The target is a DUF559 domain-containing protein from Microbacterium.

Target sequence: MSLGDDPGASTCVDIVVALAHAVLCQNARAAVASIDSALNLGLITLDQIGSVFDLLPAKYRVLVPLIDGRAQAGSETIVRLMVRSLGHACELQVHFDGVGFVDMVVDGWLVIECDSKKFHSEWAQQMKDYRRDLALAKQGCVVLRLVAEDILYRPEDVLAALRGVLSRRRG

Starting minibinder sequence: EKTLEERAEELLTEKQRKQFRRFVRKARRLARERARAMAGDDEEEVEERAEKRLMGAIMLFADLVLPPERLRKLFQ

This is the structural model for those sequences.
């Protein structure tokens, strides 16, 4: 399956080839994020993950176990991998009665929401988020909201926040 | 206030914009189908999940097509 339909002399971009190129050109977290996103949307199948890595030196196969197609956006994958690097487990796309789906839950108590929207001004949306956070707190969960720009371009700040929150809760 | 879709389109060449529009139409259909499979008859949840998936798809296209310096401009 290709990203676009350009029948020109070169350059119909095959998604498998594009992902292989991304693995060569991007850091490991970003590469896994691109593959997860493509898998989540259904642009590639699980079998095609093998095809991506067949185009690459064998050393890159260390990334295959990190792929998880449940992540709906690349920022979710990046945070998931940060959490794993700190030695914590997370579950993706968790449903809570009275709340709906949250992006991930770490260690059963920390809900992380990866917001790719601008934090623009819609008061109704802010009130909805406050009520969701209250409902989660009633169930023993604490919410950390992260924005995509910080996750992508200030990962050290995000990692420090995760380390701080997780090191103080020992359960 | 520009959506992520509009911001991405502005950073693309004319040829890439044609590819992007086709991709977005497909991604929108796929995003809704997968959100429905996840959330069932809960229309509000379907809409929220579809929007998140579509935003992820747009970011994927931009990441695969734009050079890194231009990609950063999505957030400016």

All structures and binding outcomes described here are computed predictions, and none was measured in an experiment.

The first step, R53Q in the binder's third helix, ranks worse than the starting design. Arg53 hydrogen-bonds to the target's Asn40 and Gln72. The shorter glutamine keeps the bond to Asn40 but only rests against Gln72, and the binder's Glu45 loses its bond to the backbone of target Phe101. Arginine's reach probably helps it bridge this polar patch. The starting design remains the incumbent, the best so far, on which each new mutation is made.

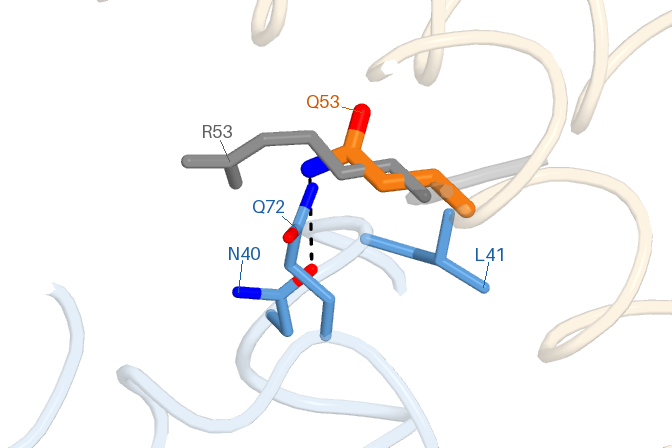
R53Q near target Asn40, Leu41 and Gln72, with the old side chain in gray, the new one in orange and target residues in blue. In every panel, a dashed line is a polar contact in that particular model; a bond that most other predictions lack is treated as absent in the text.

R22K, in the second helix, leaves the ranking essentially unchanged. Arginine and lysine both carry a positive charge and only graze the target's Asp5, so the interface has little to gain or lose. The incumbent stays.

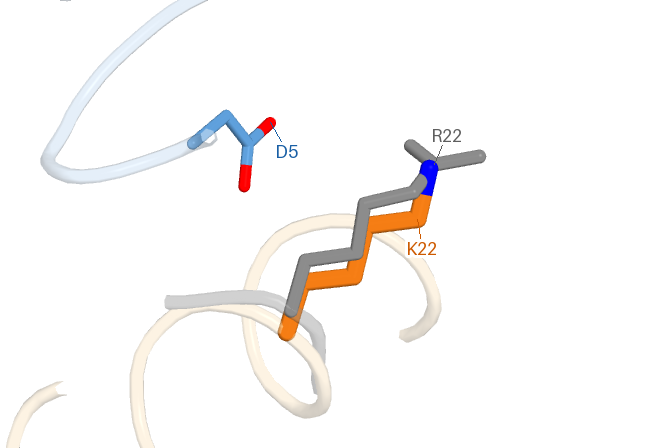
R22K beside target Asp5.

L30P, further along that helix, is predicted to destabilize the complex. Leu30 makes a hydrophobic contact with the target's Leu41 that proline does not maintain, and the binder's Arg34 also slips off Leu41. Proline lacks the backbone NH that a helix needs for hydrogen bonding, so local distortion may compound the loss. Leucine is kept.

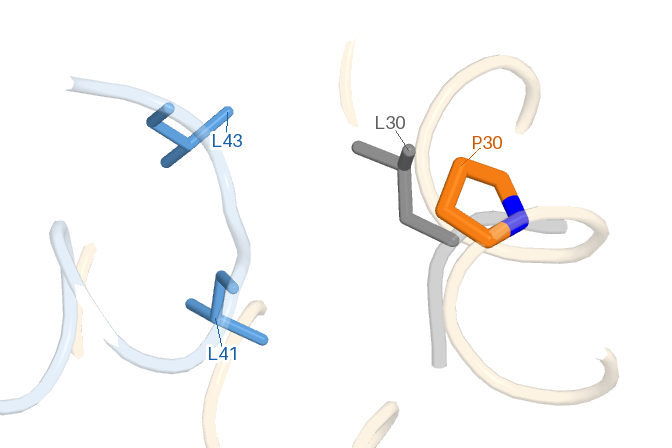
L30P with target Leu41 and Leu43.

With K52I, in the third helix, the design ranks far worse. Lys52 forms salt bridges with the target's Glu76 and Asp103 and hydrogen-bonds to the backbone of Cys114. Isoleucine can do none of this, and the mutant cannot be placed reliably on the target. This acidic site appears to need a positive partner, and the lysine stays.

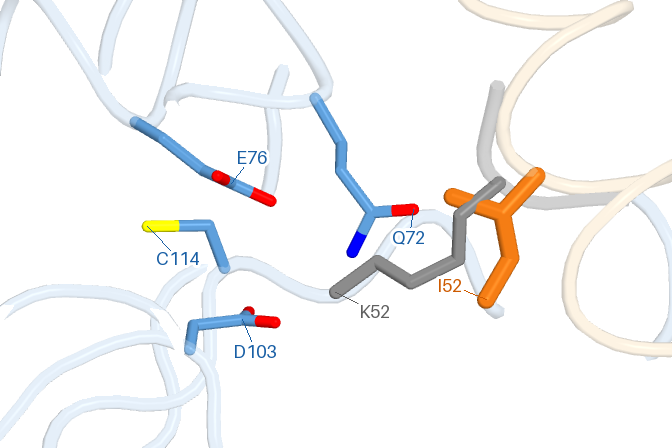
K52I among target Gln72, Glu76, Asp103 and Cys114.

The K15Y mutant is expected to be a weaker binder and is set aside. Lys15, in the second helix, has no lasting contact with the target, and tyrosine merely brushes the target's Cys12. The binder's distant Phe75 loses touch with target Ala148, but the contacts offer no clear explanation.

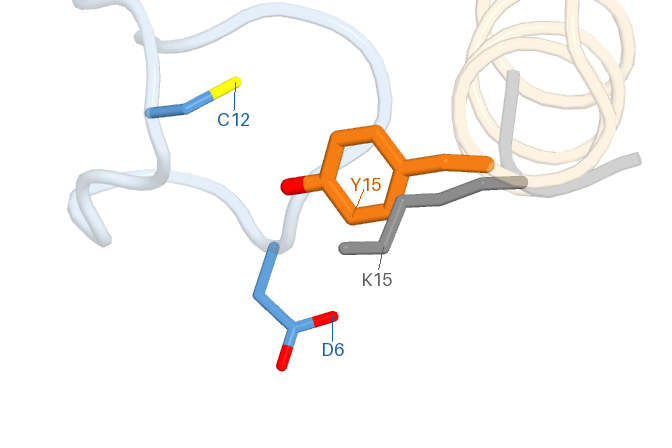
K15Y near target Asp6 and Cys12.

D63R, in the third helix, is predicted to stabilize the complex by a large margin. Asp63 hydrogen-bonds to the target's Gln26 and Ser34, whereas arginine simply lies against Gln26, so the contacts alone do not account for the gain. One possibility is that a short carboxylate is costly to strip of water here, while a long, flexible arginine can touch the target and keep its charge solvated. This design becomes the incumbent.

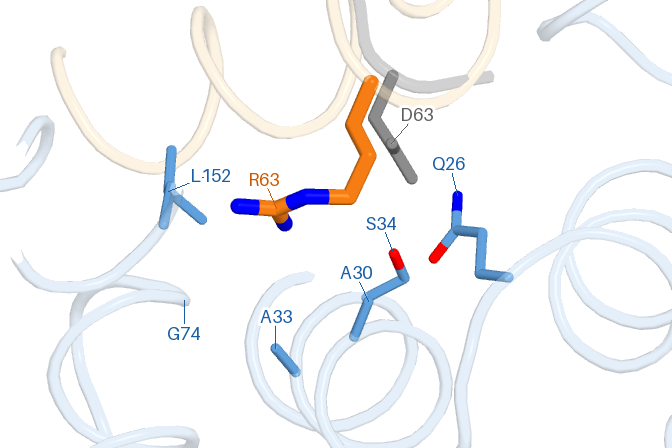
D63R with target Gln26, Ala30, Ser34 and nearby residues.

L71R, in the fourth helix, ranks about level with the new incumbent and is not adopted. Leucine and arginine each make only glancing contact with the target's Tyr153, which may be why such different chemistries are tolerated.

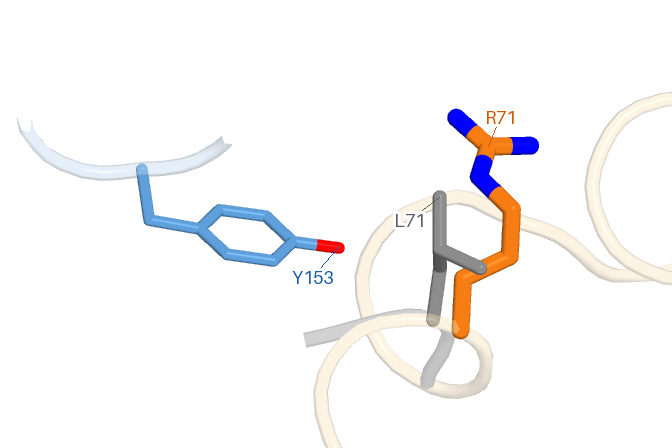
L71R beside target Tyr153.

E44D, in the third helix, makes no appreciable difference to predicted binding. Glu44 forms a salt bridge with the target's Lys128, which aspartate, a methylene shorter, hardly reaches. The binder's Glu48 also loses some contact with that lysine. The bridge from position 44 seems to contribute little, as is common for ion pairs exposed to water. The incumbent retains Glu44.

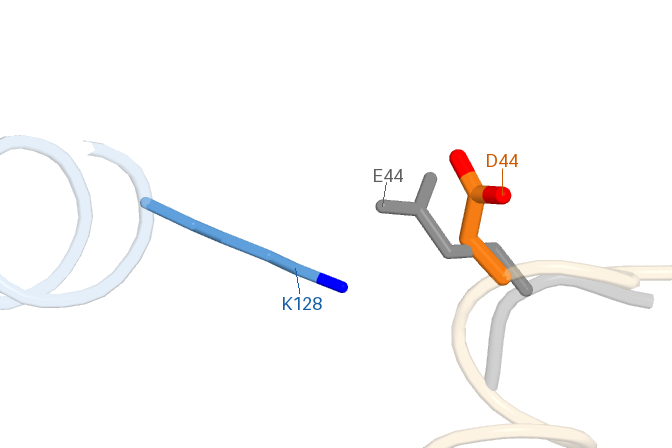
E44D beside target Lys128.

F75S, near the end of the fourth helix, gives what is expected to be a weaker binder. Phe75 nestles among the target's Phe119, Ala148, Glu149, Leu152 and Tyr153, and its backbone hydrogen-bonds to Lys118. Serine retains only the contact with Tyr153. A small polar side chain probably leaves this largely hydrophobic patch uncovered, so phenylalanine is kept.

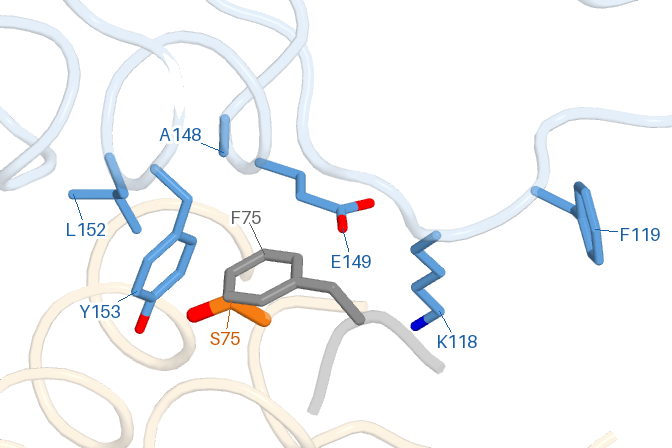
F75S among target Phe119, Ala148, Glu149, Leu152 and Tyr153.

A57K, in the third helix, ranks far below the incumbent and is discarded. Ala57 only skims the target's Leu41, yet with lysine there the prediction finds no dependable binding arrangement. A long, charged side chain may crowd the interface or disturb the binder's own fold. A residue with little contact is not necessarily free to change.

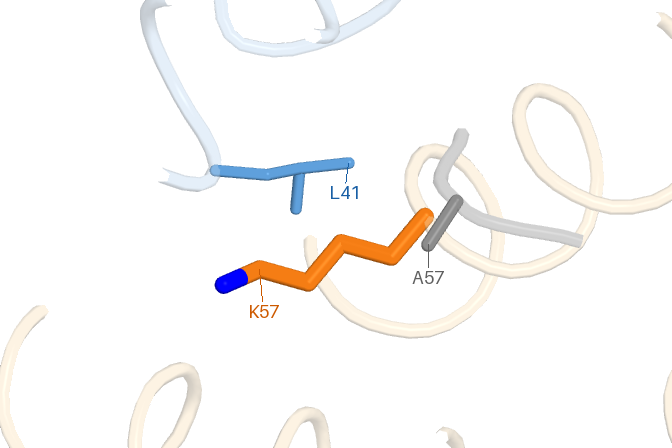
A57K near target Leu41.

V65Q has no clear effect on the ranking, and the incumbent stands. At this third-helix position, valine faintly contacts the target's Leu3 and glutamine faintly contacts Met1. Neither appears to get much purchase on the target's N-terminal loop.

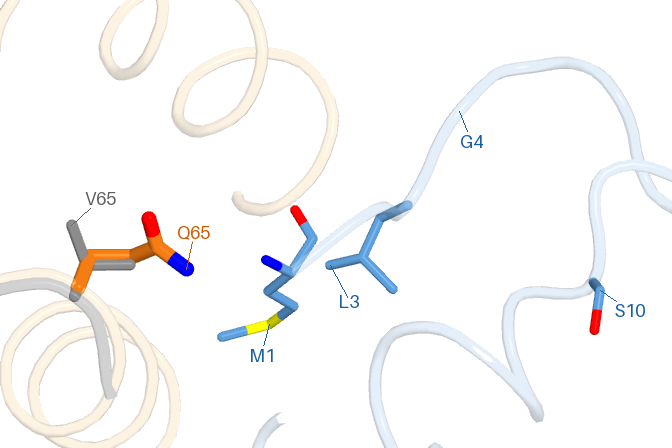
V65Q near target Met1, Leu3, Gly4 and Ser10.

E45S, also in the third helix, is predicted to destabilize the complex. Glu45 lies along the target strand at Gly100 and Phe101 and hydrogen-bonds to the Phe101 backbone. Serine makes no sustained contact, probably because it is too short, and the binder's Arg53 also loses its bond to target Gln72. A new bond from the binder's Arg34 to the backbone of target Leu41 does not make up for this, and Glu45 stays.

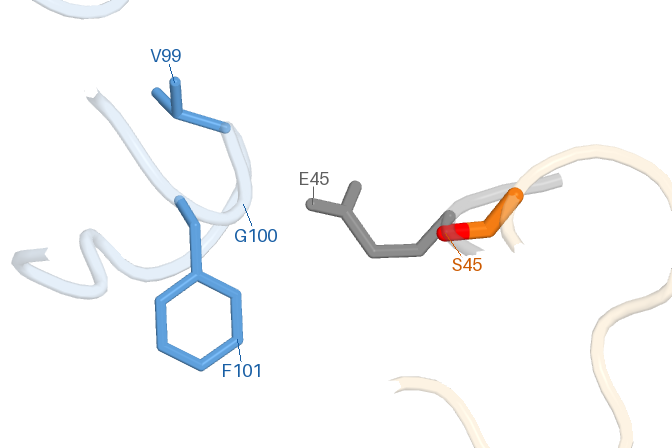
E45S beside target Val99, Gly100 and Phe101.

After M55Q, the design ranks much as before. Met55, in the third helix, leans on the target's Phe119, while glutamine gives up that contact and only just reaches Ser116. Methionine generally pairs well with aromatic rings, but this pairing seems dispensable. The mutation is not carried forward.

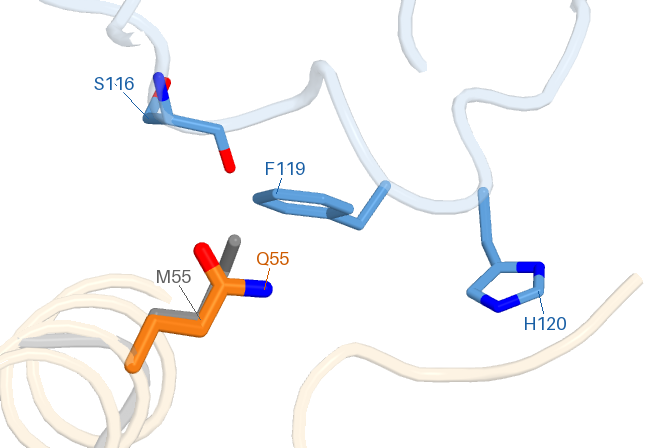
M55Q near target Ser116, Phe119 and His120.

The M38Q mutant is expected to be a stronger binder. Met38, in the second helix, sits against the target's Gln93 and Phe101. Glutamine preserves the Phe101 contact and adds hydrogen bonds to Gln72 and Gln93. The binder's Arg49 now bonds to those same glutamines, while Arg53 gives up its bond to Gln72. An amide of roughly methionine's length, able to donate and accept hydrogen bonds, plausibly suits this polar surface better. M38Q joins D63R in the incumbent.

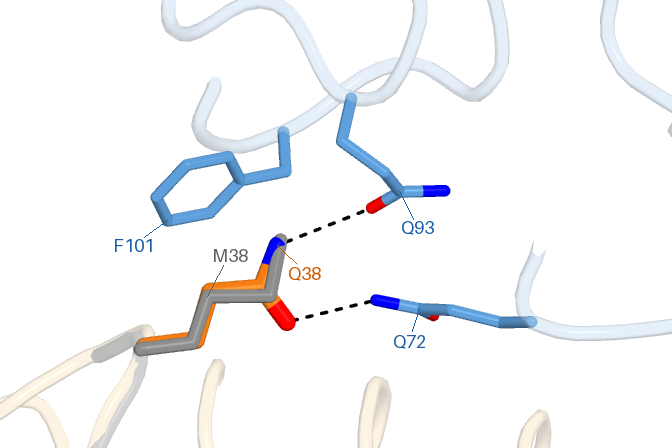
M38Q with target Gln72, Gln93 and Phe101.

K52N ranks far worse and is rejected. Asparagine loses the lysine's salt bridges to target Glu76 and Asp103 and its bond to the Cys114 backbone, leaving only a light touch on Gln72. The binder's Gln38 also loses its hold on target Gln93 and Phe101. Since polar asparagine and hydrophobic isoleucine both fare so poorly, the site probably requires positive charge together with reach.

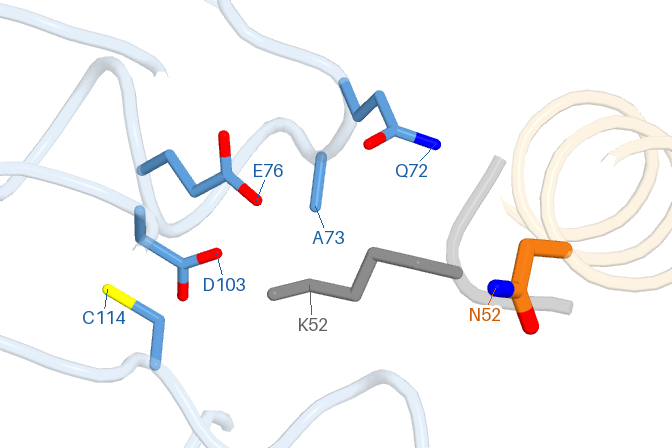
K52N among target Gln72, Glu76, Asp103 and Cys114.

The best design overall carries D63R and M38Q. It ranks far better than the start, and its interface is predicted with confidence.

Final sequence: EKTLEERAEELLTEKQRKQFRRFVRKARRLARERARAQAGDDEEEVEERAEKRLMGAIMLFARLVLPPERLRKLFQ

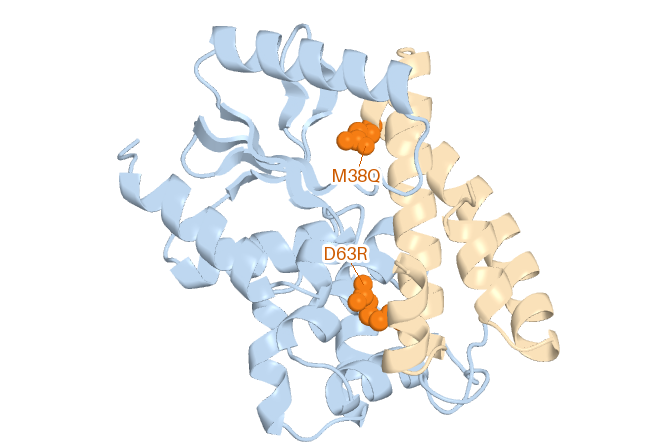
The final complex, with the target in pale blue, the binder in pale orange and the side chains changed by M38Q and D63R as orange spheres.

Against this target, the predictions favor a long, positive side chain at binder position 52, where lysine engages the target's Glu76, Asp103 and Cys114 backbone. Around it, they favor polar residues with enough reach: Gln38 for target Gln72 and Gln93, Glu45 for the Phe101 backbone, and Arg53 for Asn40 and Gln72. At position 63, beside target Gln26, arginine is strongly preferred to aspartate.

They also favor hydrophobic cover, with binder Leu30 on target Leu41 and binder Phe75 in the patch around Leu152 and Tyr153. The binder's Arg34, Arg49, Leu60 and Leu64 contact the target too, but their importance is untested. Positions 22, 44, 55, 65 and 71 tolerate the mutations tried, without gain.

The changes predicted to cost most are removing the charge at 52 and replacing the small Ala57 with lysine. Proline at 30, serine at 45 or 75, glutamine at 53 and tyrosine at 15 are also disfavored.